# Nanobody designs against an Antrihabitans DUF3263 domain-containing protein

Target sequence: MKNPENTSRLMLDFACSWRRFGGGPDEDIMVRFGLTAPEYFSRLEGIVKAGHHNLDEQTATEILKVCRRRLWTYRTGHDSLRAPA

Starting nanobody, numbered sequentially: QVQLVESGGGLVQPGGSLRLSCAASGFTGTPNDMGWYRQAPGKQRELVARFSSAGYTGYADSVKGRFTISGDNAKNTVYLQMNSLKPEDTAVYYCNAELRVSSGTYSYKDYWGQGTQVTVSS

All structures and binding effects here come from evaluating computer-modelled interfaces, not from measurement.

## D33N/Y106N

What happens with asparagine at both CDR1 position 33 and CDR3 position 106?

The design is a poorer predicted binder and has no reliable pose. Asp33 only grazes the target, but Tyr106 packs against target Leu12, Asp13, Cys16, Asn54 and Leu55. Losing that broad ring is the likelier cause, though the replacements are not separated.

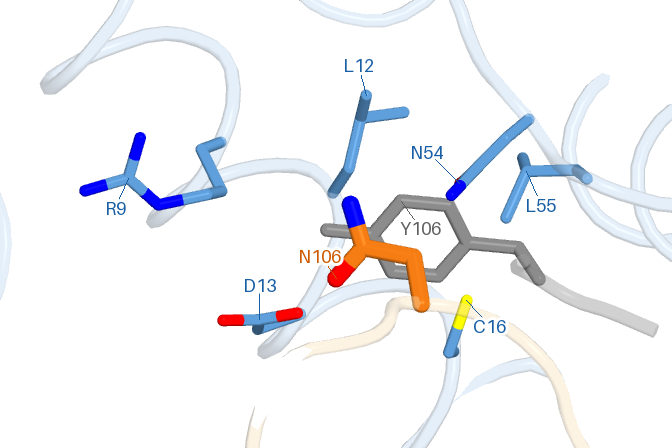
Y106N near target Leu12, Asp13, Cys16, Asn54 and Leu55, with the old side chain gray, the new orange and target residues blue. These views use one predicted model apiece and draw its polar contacts as dashes; some don't hold up in repeat predictions, and the text doesn't count them.

## T28S/G29F

How does CDR1 respond to a smaller residue at 28 and an aromatic one at 29?

The pair is expected to reduce affinity. Neither original residue steadily touches the target, so lost contacts cannot explain why the pose becomes uncertain.

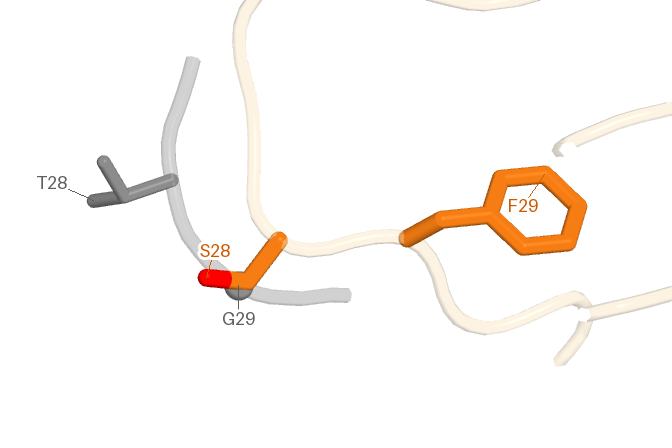
T28S/G29F in overlay, with no target residue close enough to draw.

## G104D

What does an acid in place of CDR3 Gly104 do?

It gives a better predicted binder, which becomes the current lead. Both residues hydrogen-bond to target Asn54 through their backbone, leaving the gain unexplained by contacts.

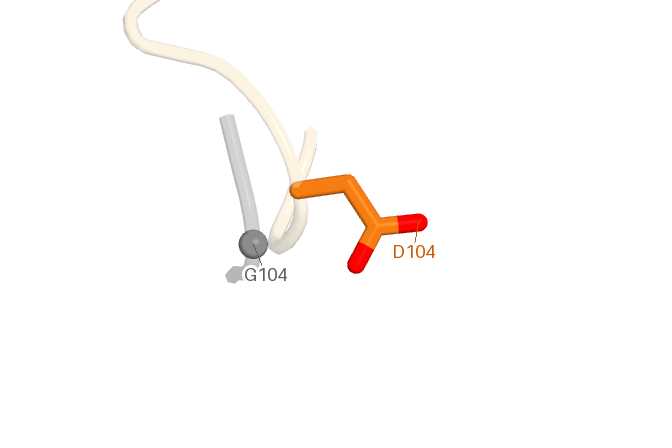
G104D, with no target residue close enough to draw.

## R50K/S107V

How do lysine at CDR2 position 50 and valine at CDR3 position 107 fare?

Affinity is expected to fall sharply, and no dependable pose emerges. In the current lead, Arg50 packs against target Phe21 and hydrogen-bonds to the Ser17 backbone, while Ser107 bonds to target Asp56. Lysine lacks arginine's flat guanidinium and valine has no hydroxyl; either could matter.

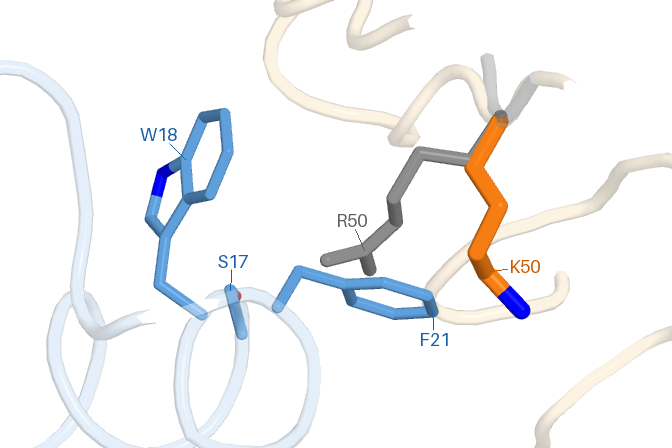
R50K in overlay near target Ser17, Trp18 and Phe21.

## Y108W

What if CDR3 Tyr108 grows into tryptophan?

This design is a much poorer predicted binder. Tyrosine lies against target Cys16 and Arg19, whereas the variant cannot be placed with confidence. The larger ring may not fit there.

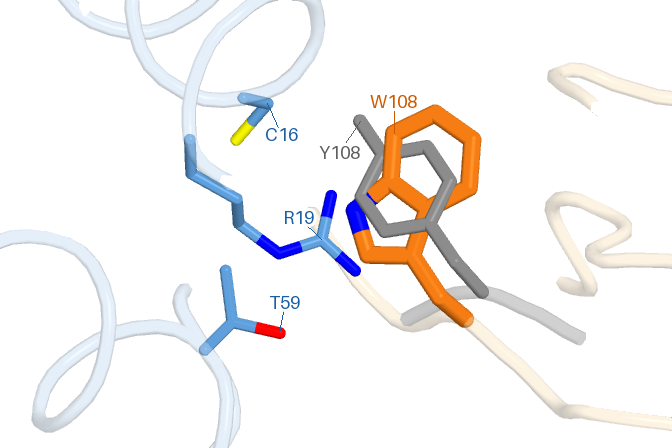
Y108W near target Cys16, Arg19 and Thr59.

## S107D

What comes of making CDR3 Ser107 acidic?

The replacement is expected to reduce affinity greatly, leaving the pose unresolved. Serine can donate a hydrogen bond to target Asp56, while aspartate would bring a like charge. Neither valine nor aspartate offers that donor, which suggests the hydroxyl matters.

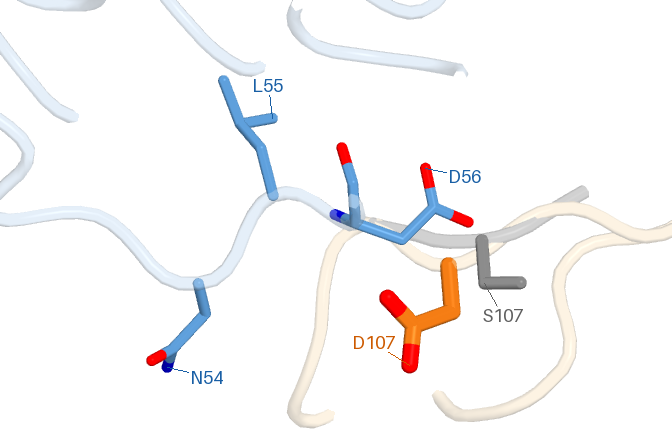
S107D near target Asn54, Leu55 and Asp56.

## S53N

How does asparagine compare with serine at CDR2 position 53?

It makes a far better predicted binder and takes over as the current lead. Neither residue has a steady target contact, but binder Tyr56 gains a hydrogen bond to target Asp28. The effect may be indirect, through the loop's shape.

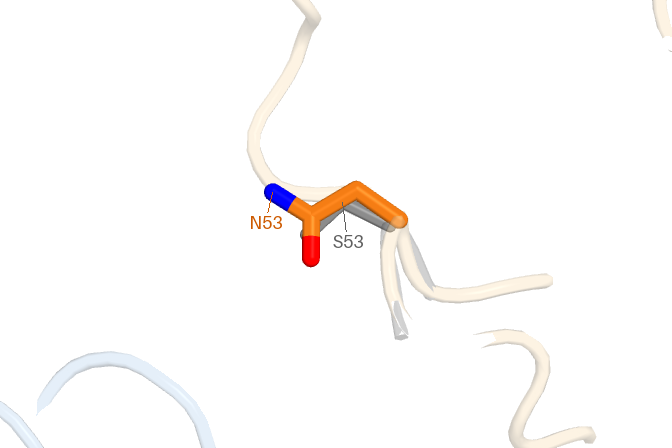
S53N in overlay, with no target residue close enough to draw.

## S52G

What follows from removing the side chain of CDR2 Ser52?

The result is a poorer predicted binder. Serine rests against target Phe21, which glycine hardly reaches, so this spot appears to need filling.

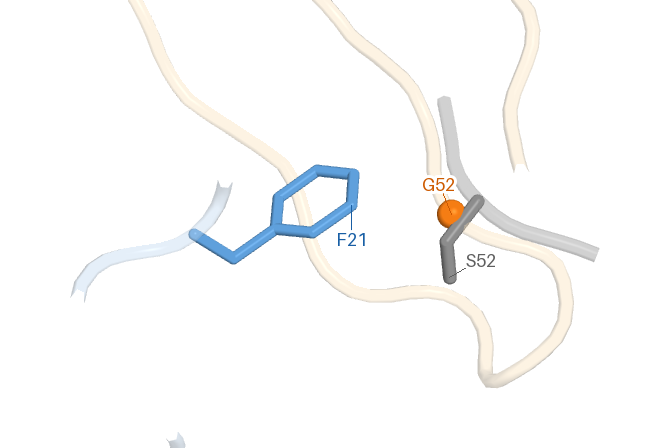
S52G beside target Phe21.

## Y108D

How does aspartate perform in place of CDR3 Tyr108?

A large drop in affinity is expected, and the pose is uncertain. Aspartate might seem a partner for target Arg19, but it gives up the ring packing on Cys16, Arg19 and Thr59. Together with Y108W, this suggests that tyrosine's particular shape matters.

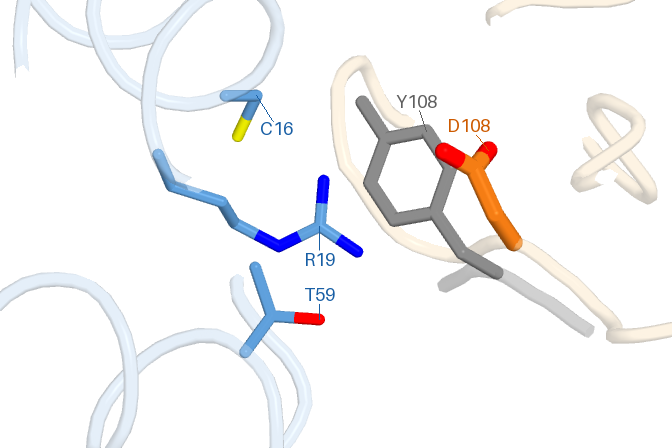
Y108D in overlay near target Cys16, Arg19 and Thr59.

## T57W/D104T

What do tryptophan at CDR2 position 57 and threonine at CDR3 position 104 bring?

Together they yield a much poorer predicted binder. Trp57 loses threonine's faint touch on target Phe21, while Thr104 keeps the backbone bond to target Asn54. Elsewhere, binder Arg50 and Glu98 stop packing against target Arg20, and binder Tyr56 loses its bond to Asp28. Neither replacement can be singled out.

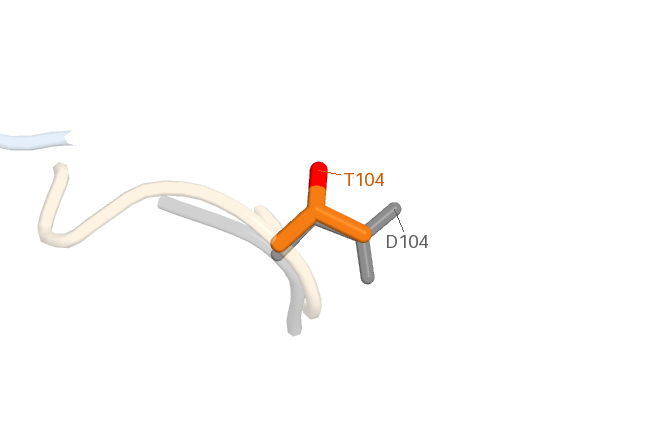
D104T, with no target residue close enough to draw.

## S52H/G58I

What happens when CDR2 gains bulk at positions 52 and 58?

The pair is expected to enhance affinity, and this design becomes the current lead. His52 keeps serine's contact with target Phe21, adds Trp18, and hydrogen-bonds to the side chain and backbone of Ser17. Ile58 packs against Phe21, which glycine only skimmed, and binder Asn32 also engages Ser17.

These gains apparently outweigh the lost hydrogen bonds from binder Tyr56 to target Asp28 and from binder Tyr106 to target Asp13 and Asn54. This design alone cannot apportion the credit.

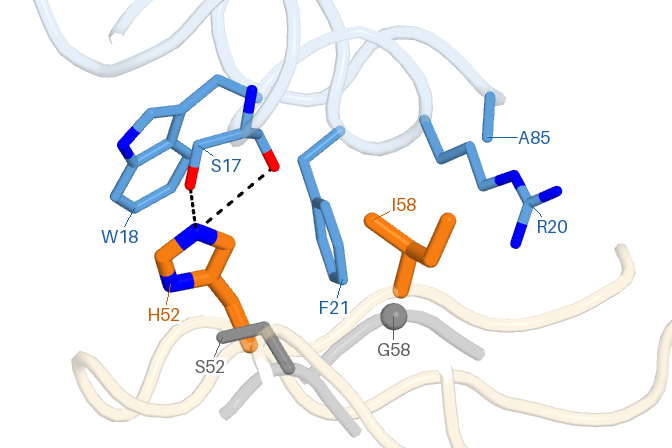
S52H/G58I near target Ser17, Trp18, Arg20 and Phe21.

## A54I

How does a larger hydrophobic residue do at CDR2 Ala54?

Isoleucine makes a poorer predicted binder. Both residues pack against target Trp18, so the added bulk finds no new partner and may crowd the site.

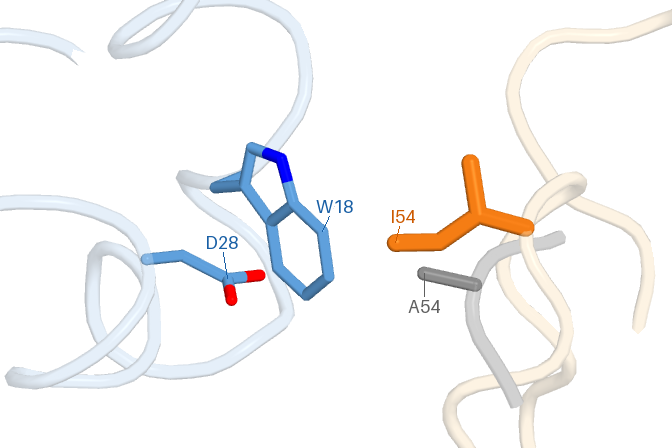
A54I near target Trp18 and Asp28.

## T105Q

What is the effect of glutamine at CDR3 position 105?

Predicted affinity is essentially unchanged, and the current lead stays. Threonine and glutamine both just brush target Asn54, so this side chain probably contributes little.

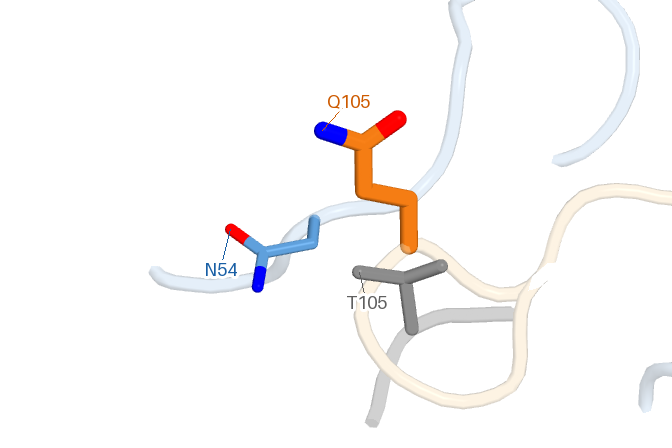
T105Q beside target Asn54.

## Y56W

What if CDR2 Tyr56 becomes tryptophan?

The design is a comparable predicted binder and is not carried forward. Tryptophan keeps the packing on target Trp18 and also reaches Pro25, to no evident benefit.

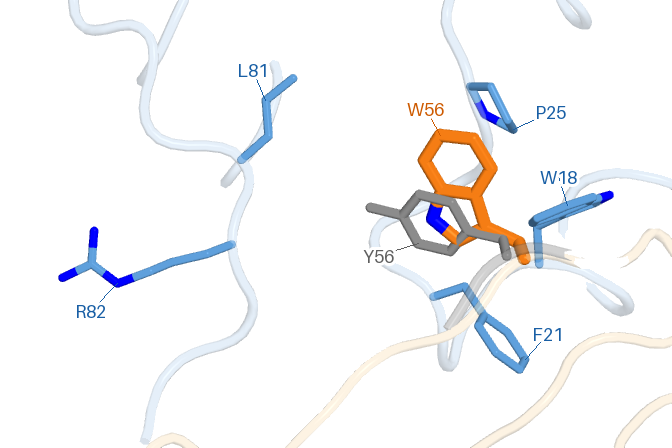
Y56W near target Trp18, Phe21 and Pro25.

## Y56F/E98Y

How do phenylalanine at CDR2 position 56 and tyrosine at CDR3 position 98 work together?

They are expected to reduce affinity severely, with no trustworthy pose. Tyr56, which packs on target Trp18, loses only a hydroxyl. Glu98 forms salt bridges with target Arg19 and Arg20, making its lost charge the stronger suspect.

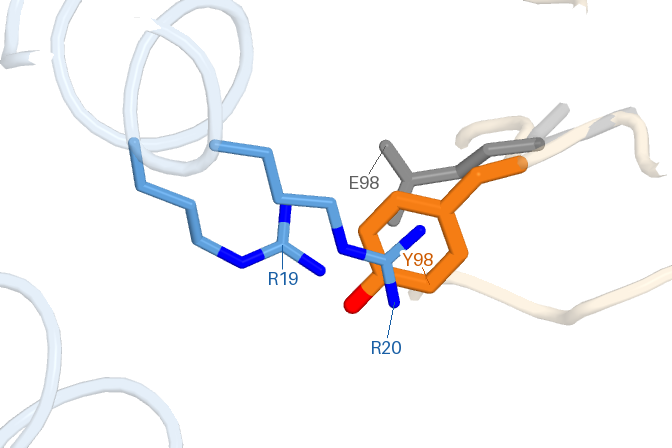
E98Y in overlay near target Arg19 and Arg20.

## E98Q

What happens when CDR3 Glu98 keeps its shape but loses its charge?

The design is a far poorer predicted binder. Glutamine keeps a hydrogen bond to target Arg19, but both salt bridges and the packing on Arg20 disappear. This points to the charge itself, consistent with the Tyr98 design.

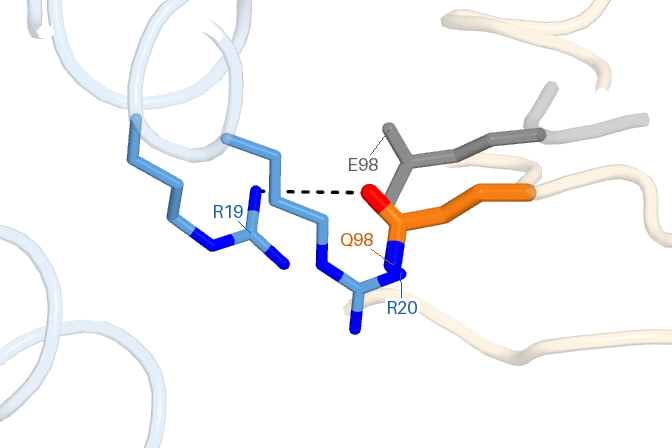
E98Q beside target Arg19 and Arg20.

## H52A

What does trimming CDR2 His52 to alanine do?

It is expected to reduce affinity substantially. Alanine keeps none of histidine's steady contacts with target Ser17, Trp18 and Phe21, and binder Asn32 also releases Ser17. The pose shifts, and new packing by binder Leu47, Tyr56 and Ile58 does not compensate. Histidine therefore appears to anchor this region.

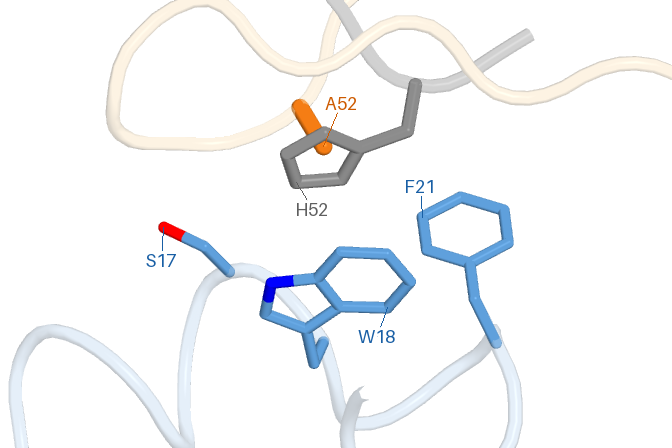
H52A near target Ser17, Trp18 and Phe21.

## Y56V

How does valine serve in place of CDR2 Tyr56?

Expected affinity stays about level, so the current lead remains. Valine still packs against target Trp18, suggesting that a ring is optional here.

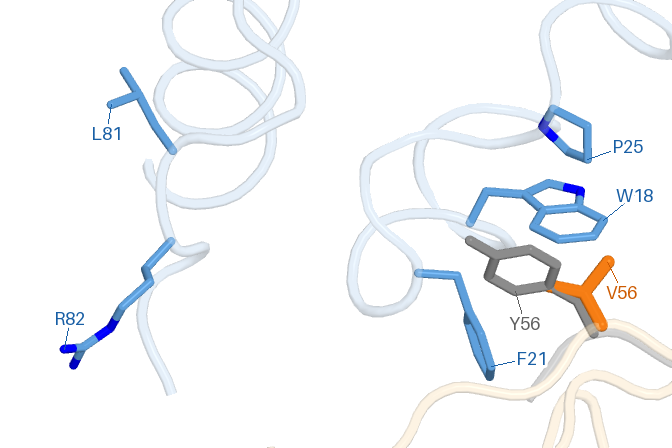
Y56V near target Trp18, Phe21 and Pro25.

## The best design

The best design carries S52H/S53N/G58I/G104D. It is a far better predicted binder than the start, with a moderately confident modelled interface.

Final sequence: QVQLVESGGGLVQPGGSLRLSCAASGFTGTPNDMGWYRQAPGKQRELVARFHNAGYTIYADSVKGRFTISGDNAKNTVYLQMNSLKPEDTAVYYCNAELRVSSDTYSYKDYWGQGTQVTVSS

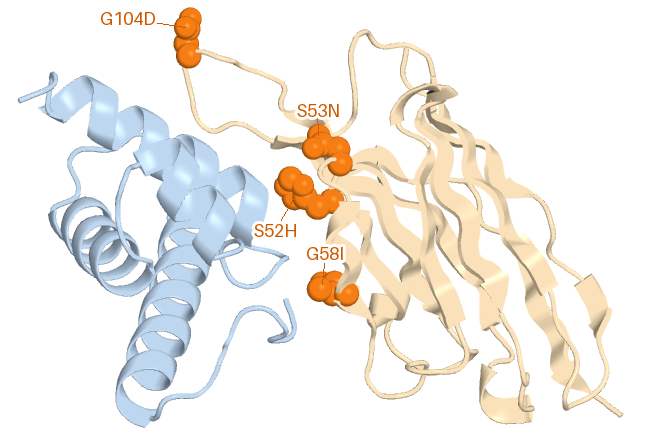
The final complex, with the target pale blue, the binder pale orange and side chains that differ from the start as orange spheres.

## What this target wants

The predictions favor a negative charge at binder position 98, facing target Arg19 and Arg20. In the final model, binder Asp110 also pairs with Arg20, and binder Arg100 with Asp13, though neither was varied.

Around target Ser17, Trp18 and Phe21, they favor histidine at binder position 52, which both packs and hydrogen-bonds. Ile58 and Arg50 add packing on Phe21, without being tested alone. Position 54 prefers alanine to isoleucine, while 56 accepts tyrosine, tryptophan or valine.

In CDR3, they favor keeping Tyr108 against target Cys16, serine at 107, and probably Tyr106 across Leu12, Asp13, Cys16, Asn54 and Leu55. Binder Asn53 and Asp104 help for reasons their own contacts do not reveal.

The changes to avoid, by these predictions, are neutralizing Glu98, shrinking position 52, adding bulk at 54, putting aspartate at 107 or 108, and enlarging Tyr108.